The starting design is a 68-residue minibinder that lays its first helix against L-dopachrome isomerase from Diversispora epigaea. Its second helix, the following loop and the start of its third helix hold an adjacent target loop.

Target sequence: MPVIEVKTNVKVQNHHEFLTELSTLIADLLDRTVAVTWASLEDCKSLYFASNNDPAYIVRVKSVFTIDLEHNKETSKKLSEFFYNKLGAPNDRGIIFFADPGKENCGWNGTTLVALDV

Starting sequence: GALTEDQKLEVRTALLVVAAQNGPNAAEAIKKSAAEYKNPGKREYLLEAYEKYLRKLRARRRARGISQ

This is the structural model for those sequences.
């Protein structure tokens, strides 16, 4: 289940539209489905980069699997294009953190991703 | 190509989430989710895992003798 968290100092007018498009994009990039995708937006917070409040973003992408240098290069490129188009934030004013927490470090439905059996 | 055990686990997680969220509409939701995967092995595995899930569910109901 992929998770994307966006913090920005740019006010987003339509959160539903932003999160719908973001969910579709990240699910596609990570070869997941939208049905298991988490997306959040915090757009009212002051955010400084290089000692100023010009448009910027801090993004966290968490997924068990599909997190490695080659996937991350493509994911970073596509997310940066999306944020430029949606936030007006230049690519060099955003930072994206990628993490694979490991299946043992993900809880869902009262268990971990290690123990799921269907 | 063959899926890794980790890829199978990811797909089974998706199955459980989609089934839990969609109740009687799970079959259509599973087909839609399968079509979203780029990896054809994941699409096929999701559909196969759903059939196994349904067989396990029916077997548990029969073992309990509650509904037929």
């Amino acid at each position: 289940m992929p998770v994307i968290e966006v913090k920005t100092n740019v006010k987003v007018q339509n959160h539903h539209e932003f999160l719908t498009e973001l969910s579709t994009l990240i699910a596609d990039l990570l070869d997941r489905t939208v049905a298991v995708t988490w997306a959040s937006l915090e757009d009212c917070k002051s955010l400084y980069f290089a000692s100023n409040n010009d448009p910027a973003y801090i993004v966290r992408v968490k997924s068990v699997f599909t997190i490695d240098l080659e996937h991350n290069k493509e994911t970073s490129k596509k997310l940066s294009e999306f944020f430029y188009n949606k936030l007006g934030a230049p690519n060099d004013r955003g930072i994206i953190f990628f993490a694979d927490p490991g299946k043992e470090n993900c809880g869902w439905n009262g268990t971990t991703l290690v123990a799921l059996d269907v | 190509g063959a899926l890794t055990e980790d890829q199978k686990l990811e797909v089974r997680t998706a199955l459980l989430v989609v089934a839990a969220q969609n109740g009687p509409n799970a079959a259509e939701a599973i087909k839609k989710s399968a079509a979203e995967y780029k990896n054809p092995g994941k699409r096929e595995y999701l559909l196969e895992a759903y059939e196994k899930y349904l067989r396990k569910l029916r077997a548990r109901r029969r073992a309990r003798g509650i509904s037929q």

All structures and binding outcomes here are computed, not measured. Residues belong to the binder unless marked as the target's, and each mutant is made from, and compared with, the best design so far.

Q: Val17 rests on target Met1, Val36 and Trp108, Glu36 touches target Thr33 and Val34, and Asn39 hydrogen-bonds to target Asp31. What is expected from Val17 to Tyr, Glu36 to His and Asn39 to Lys?

A: Binding is predicted to be greatly impaired, with no reliable placement of the binder. Tyrosine may be too large for valine's site, though any of the three could be responsible.

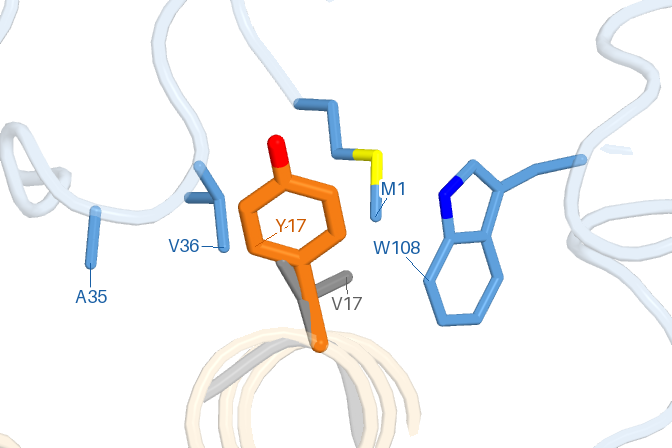
Val17 to Tyr near target Met1, Val36 and Trp108, with the old side chain gray, the new one orange and target residues blue. The close-ups each come from a single predicted structure, whose polar contacts are dashed; only those that persist from model to model count as bonds in the text.

Q: Ala20, Ala49 and Tyr50 make no lasting target contact. Briefly, what do Ala20 to Gln, Ala49 to Leu and Tyr50 to Phe mean for binding?

A: They improve predicted binding and are carried forward. Gln20 just reaches target Trp108 and Asn109, the other two stay off the target, and Lys38 loses its salt bridge to target Asp28. These contacts do not clearly explain the gain.

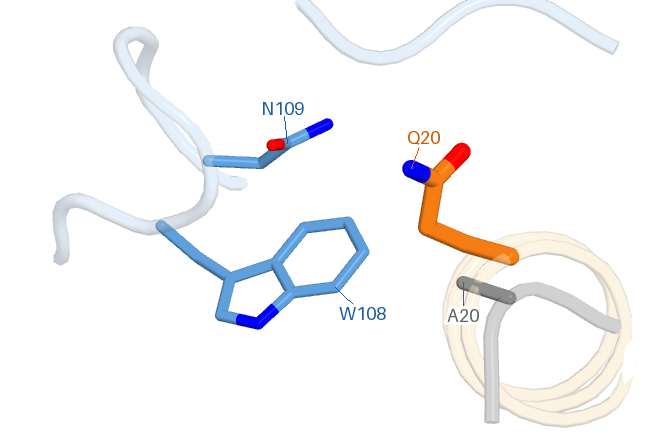
Ala20 to Gln beside target Trp108 and Asn109.

Q: Glu10 touches target Arg32 and Phe65, Leu16 target Leu116 and Val118, and Lys38 target Asp28 and Asp31, while Gln21 has no regular partner. Do Glu10 to Asp, Leu16 to Met, Gln21 to Asp and Lys38 to Met compromise binding?

A: Yes, predicted binding is severely compromised, and no dependable complex emerges. Three contact points change together, so the cause is unresolved.

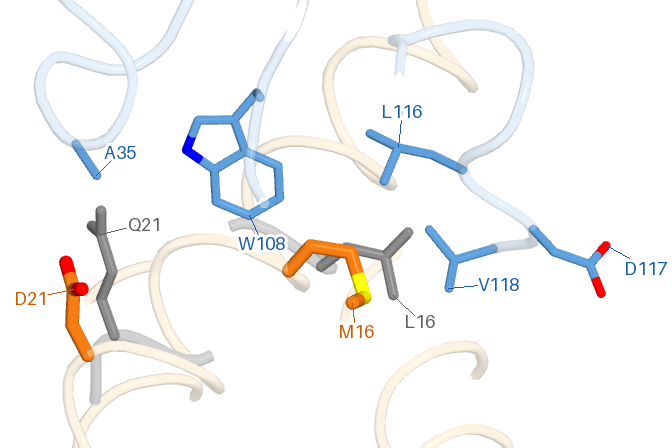
Leu16 to Met and Gln21 to Asp, with target Ala35, Trp108, Leu116 and Val118.

Q: Glu10 forms a salt bridge with target Arg32 and lies against target Phe65. What does Glu10 to Lys alone do?

A: It sharply impairs predicted binding and leaves the binder's position uncertain. Reversing the charge probably turns attraction to the arginine into repulsion.

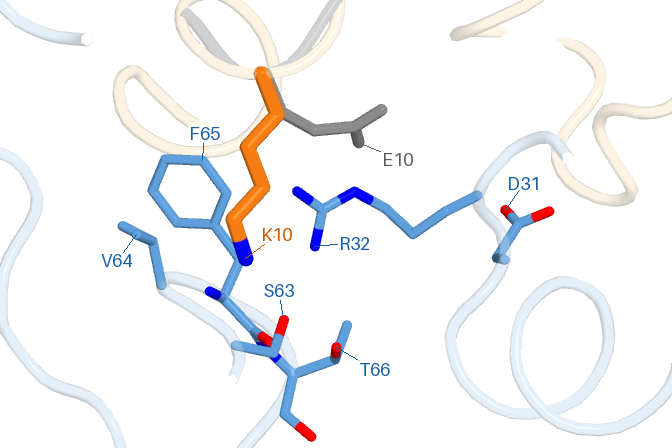
Glu10 to Lys, overlaid on the earlier pose, near target Arg32 and Phe65.

Q: Glu10 pairs with target Arg32, while Leu16 and Val17 cover a nonpolar patch including target Trp108 and Leu116. Do Glu10 to Gln, Leu16 to Phe and Val17 to Tyr strengthen binding?

A: No, modelled binding gets far weaker, without a convincing bound arrangement. Glutamine cannot form the salt bridge, and two aromatic rings may crowd the patch.

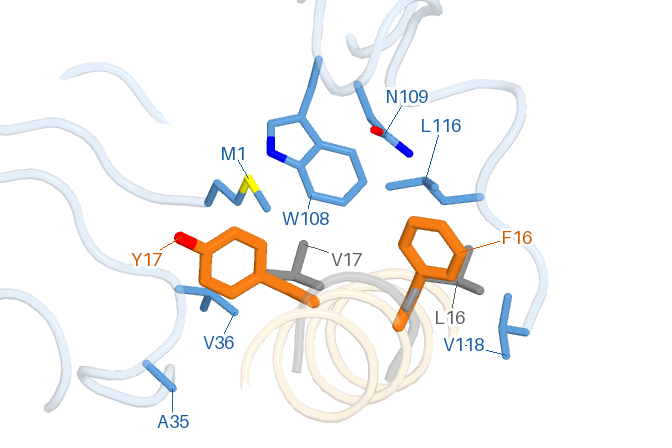
Val17 to Tyr and Leu16 to Phe among target Met1, Val36, Trp108 and Leu116.

Q: Leu9 touches target Phe65 and Lys103, Leu15 target Val118, Ser33 target Thr33, and Lys38 target Asp28 and Asp31. Do Leu9 to Lys, Leu15 to Gln, Ser33 to Asp and Lys38 to Arg improve or worsen binding?

A: They are predicted to worsen it greatly, and the new contacts cannot be trusted. Losing two nonpolar side chains and putting a positive charge near target Lys103 are plausible causes.

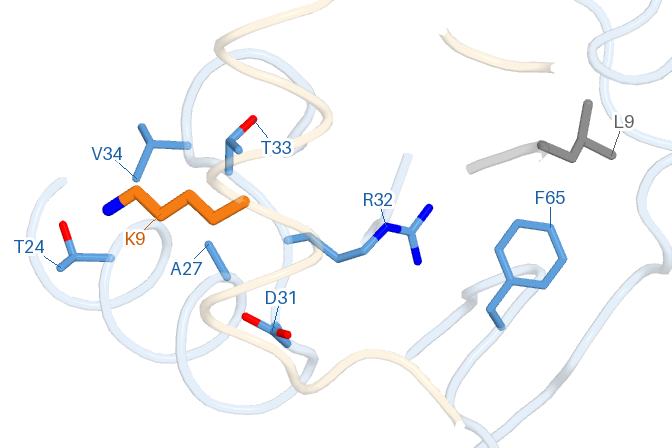
Leu9 to Lys, overlaid on the earlier pose, with target Asp31, Arg32 and Phe65.

Q: Leu9 and Glu10 meet target Phe65, Leu16 meets target Leu116, and Tyr37 spans target Asp31, Arg32 and Thr33. What is the likely outcome of Leu9 to Asn, Glu10 to Val, Leu16 to Glu and Tyr37 to His?

A: Binding is expected to be heavily impaired, with no well-defined pose. The mutant gives up both leucines and the charge facing target Arg32, and either loss could contribute.

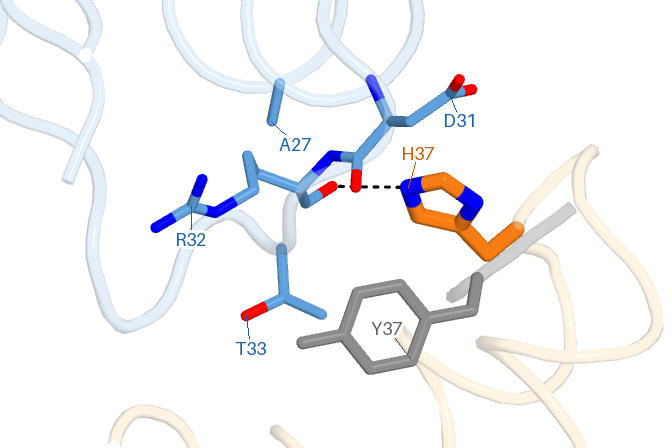
Tyr37 to His by target Asp31, Arg32 and Thr33.

Q: Tyr37 lies across target Asp31, Arg32 and Thr33. In short, how does Tyr37 to Thr alone affect binding?

A: It impairs predicted binding. Thr37 only grazes target Thr33, and Ser33 and Glu36 lose their hold on that loop, although Glu10, Lys38 and Leu49 gain contacts. The broad ring probably helps seat this region in a way that a short side chain cannot.

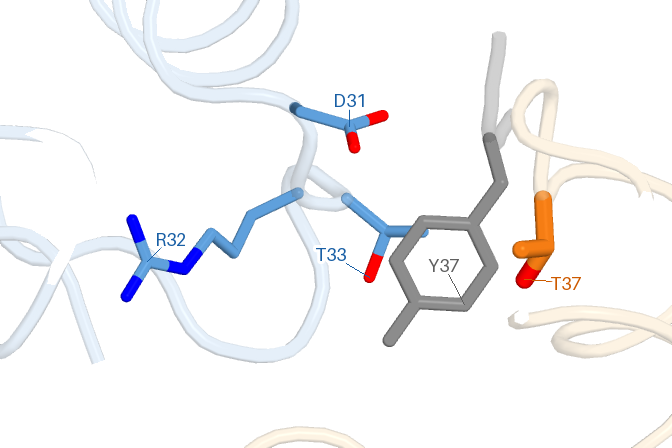
Tyr37 to Thr by target Asp31, Arg32 and Thr33.

Q: Arg12 leans on target Val118. Does Arg12 to Gln compromise binding?

A: No, predicted binding is about the same, and the replacement is not kept. Gln12 only brushes the valine, suggesting that this contact contributes little in this design.

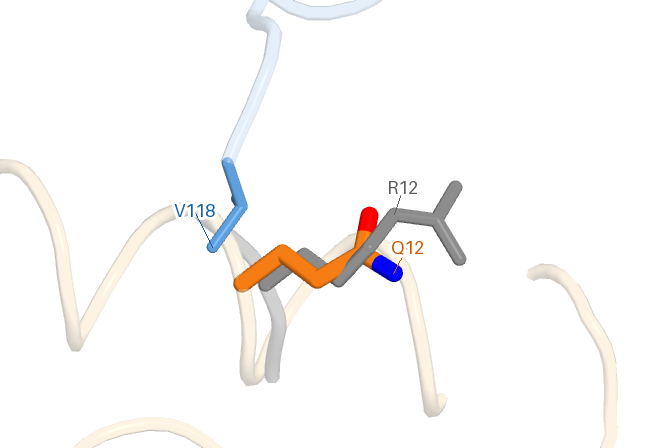
Arg12 to Gln next to target Val118.

Q: Lys52 has no consistent contact with the target. What does Lys52 to Ile do to binding?

A: It enhances predicted binding and joins the best design so far. Ile52 lightly touches target Val118, which Leu16 no longer contacts. Leu9 reaches target Val114, while Arg12 meets target Asp117 and hydrogen-bonds to the backbone of target Leu116. A nonpolar neighbor may help the target's largely hydrophobic tail settle against the binder.

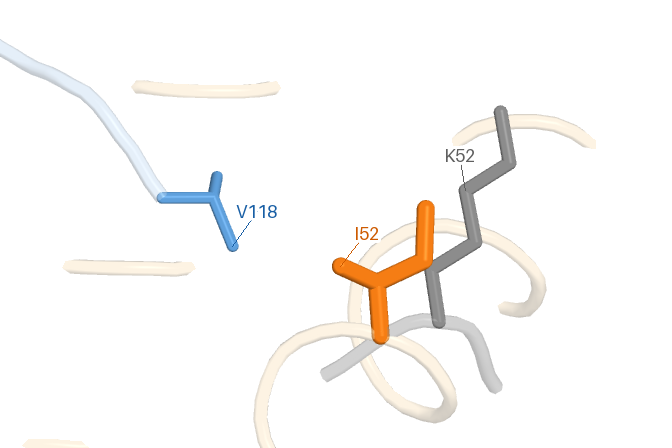
Lys52 to Ile next to target Val118.

Q: Arg12 holds that tail, Gln20 now hydrogen-bonds to target Asn109, and Glu36 and Tyr37 touch target Thr33 and its neighbors. Do Arg12 to Phe, Gln20 to Tyr, Glu36 to Met and Tyr37 to Arg strengthen binding?

A: No, computed binding is much weaker, and the binder finds no clear seat. Lost hydrogen bonds may contribute, as may trading the Tyr37 ring for a positive charge beside target Arg32.

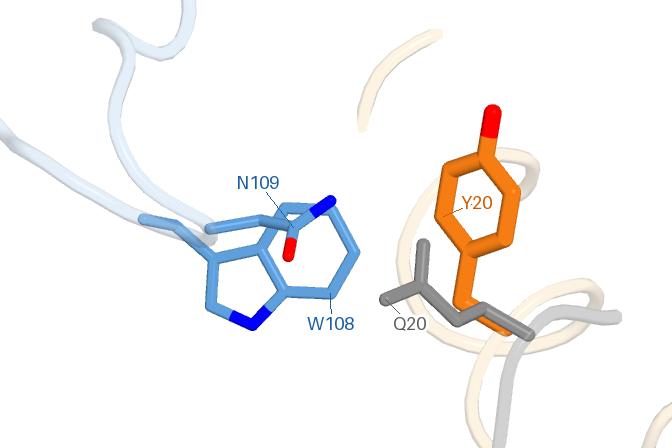
Gln20 to Tyr, overlaid on the earlier pose, near target Trp108 and Asn109.

Q: Leu15 touches target Val118, Ser33 and Glu36 touch target Thr33, and Lys42 pairs with target Asp31. Is binding better or worse with Leu15 to Phe, Ser33 to Gln, Glu36 to Gln and Lys42 to Arg?

A: It is predicted to be far worse. Those contacts survive, and Gln33 adds a hydrogen bond to target Thr33, but positions 36 and 42 lose theirs to the backbone of target Val34 and Asp31. Arg42 also sits near the like charge of target Arg32. A poorer fit along this loop may be the cause.

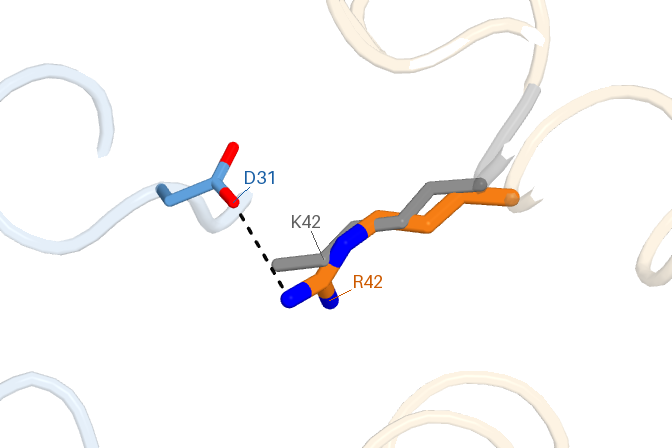
Lys42 to Arg beside target Asp31.

Q: Leu9 touches target Phe65, Lys103, Leu113 and Val114, Glu10 target Arg32 and Phe65, Thr13 target Met1 and Leu116, and Lys38 target Asp28 and Asp31. What is expected from Leu9 to Met, Glu10 to Asp, Thr13 to Ala and Lys38 to Gln?

A: Predicted binding is comparable, and the mutant is set aside. Asp10 keeps the salt bridge and adds a hydrogen bond to the backbone of target Met1, while Gln38 preserves lysine's hydrogen bonds. Met9 shifts toward target Val64, and Ala13 loses target Leu116. Gains and losses may balance because the charge pairing survives.

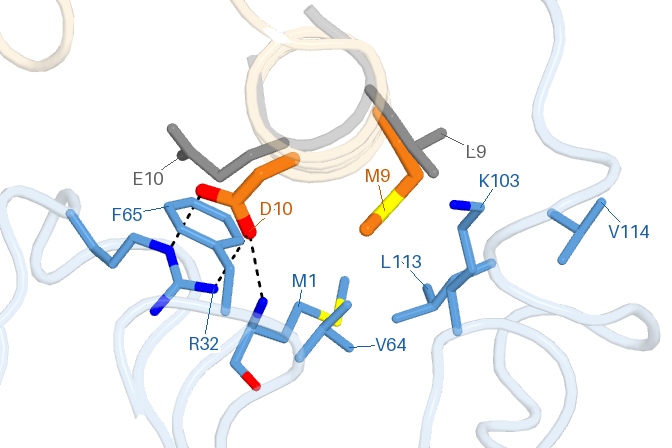
Leu9 to Met and Glu10 to Asp among target Met1, Arg32, Val64, Phe65 and Lys103.

Q: Val18 skims target Ala35 and Ser33 rests on target Thr33, while Ala2 and Leu47 lack stable target contacts. Briefly, what do Ala2 to Pro, Val18 to Ile, Ser33 to Ala and Leu47 to Phe do?

A: They improve predicted binding, and all four are kept. Ile18 sits more fully against target Ala35, and Ala33 still meets target Thr33, which gains a hydrogen bond from Glu36. Gln20 trades its bond to target Asn109 for contact with target Trp108. Closer nonpolar packing may help, but no single replacement can be credited.

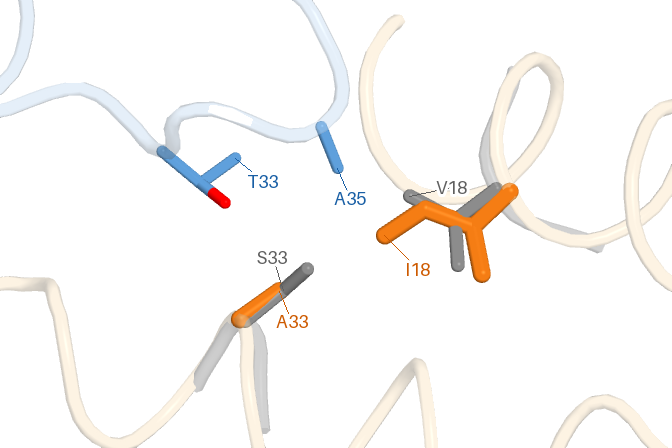
Ser33 to Ala and Val18 to Ile by target Thr33 and Ala35.

Q: Asp6 and Glu10 form salt bridges with target Lys103 and Arg32, respectively, and Lys38 hydrogen-bonds to target Asp28 and Asp31. Do Asp6 to Leu, Glu10 to Lys and Lys38 to Arg compromise binding?

A: Yes, predicted binding falls steeply, with no credible docked position. Both acids facing positive target residues are gone, and the earlier single mutant suggests that Lys10 could suffice to explain the loss.

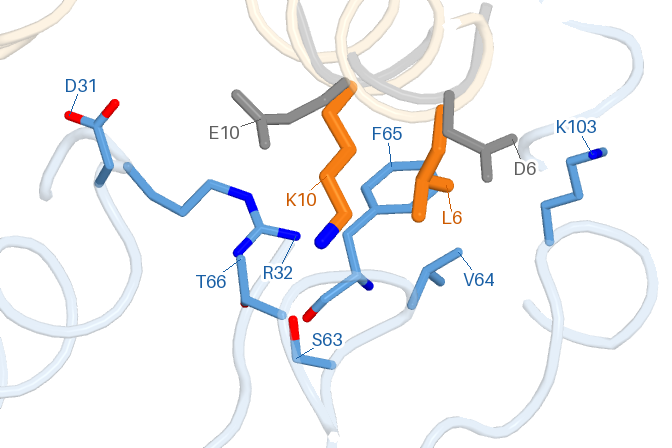
Glu10 to Lys and Asp6 to Leu, overlaid on the earlier pose, near target Arg32, Phe65 and Lys103.

Q: Leu9 touches target Phe65, Lys103 and Leu113, Glu10 pairs with target Arg32, Gln20 meets target Trp108, and Ile52 grazes target Val118. What do Leu9 to Ile, Glu10 to Ala, Gln20 to Glu and Ile52 to Leu do to binding?

A: They greatly impair modelled binding. Ala10 touches target Arg32 without a salt bridge, Ile9 meets target Phe65 and Asp117, Glu20 meets target Trp108 and Asn109, and Leu52 leaves the target. Asp6 also loses its salt bridge, and Arg12 part of its hold on the tail. The missing charge pairs are a likely contributor.

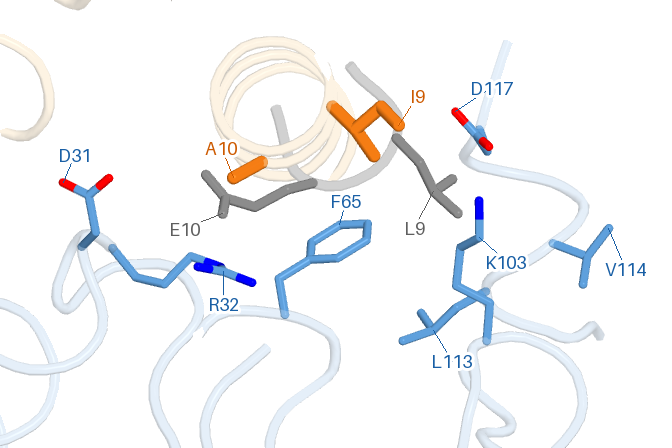
Leu9 to Ile and Glu10 to Ala among target Arg32, Phe65, Lys103 and Asp117.

The best design overall is predicted to bind far better than the start, with a confidently modelled interface. It carries Ala2 to Pro, Val18 to Ile, Ala20 to Gln, Ser33 to Ala, Leu47 to Phe, Ala49 to Leu, Tyr50 to Phe and Lys52 to Ile.

Final sequence: GPLTEDQKLEVRTALLVIAQQNGPNAAEAIKKAAAEYKNPGKREYLFELFEIYLRKLRARRRARGISQ

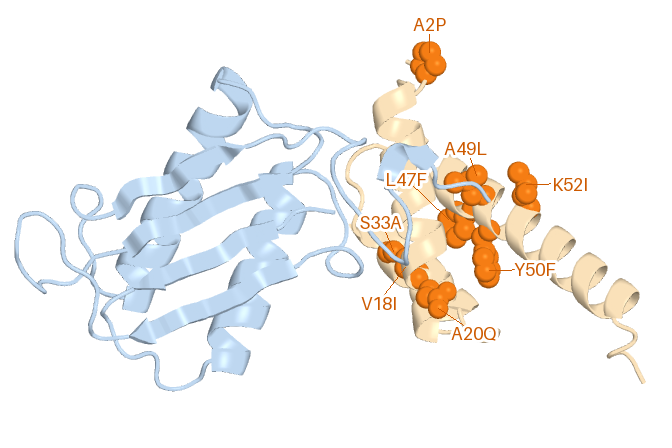
The final complex, with the target pale blue, the binder pale orange and side chains that differ from the start as orange spheres.

The predictions favor an acid at position 10 facing target Arg32, a broad tyrosine ring at 37 across that arginine's loop, and isoleucine over lysine at 52 near target Val118. Single replacements support each of these. Contacts and combined replacements suggest, less firmly, an acid at 6 for target Lys103, and aliphatic side chains at 9 and 15 to 18 for target Ala35, Phe65, Trp108 and the tail. They also point to Arg12, Glu36, Lys38 and Lys42 for hydrogen bonds to the target's backbone. The predictions argue against neutralizing or reversing the charge at 10, shrinking 37 and, more tentatively, putting aromatic rings at 15 to 17.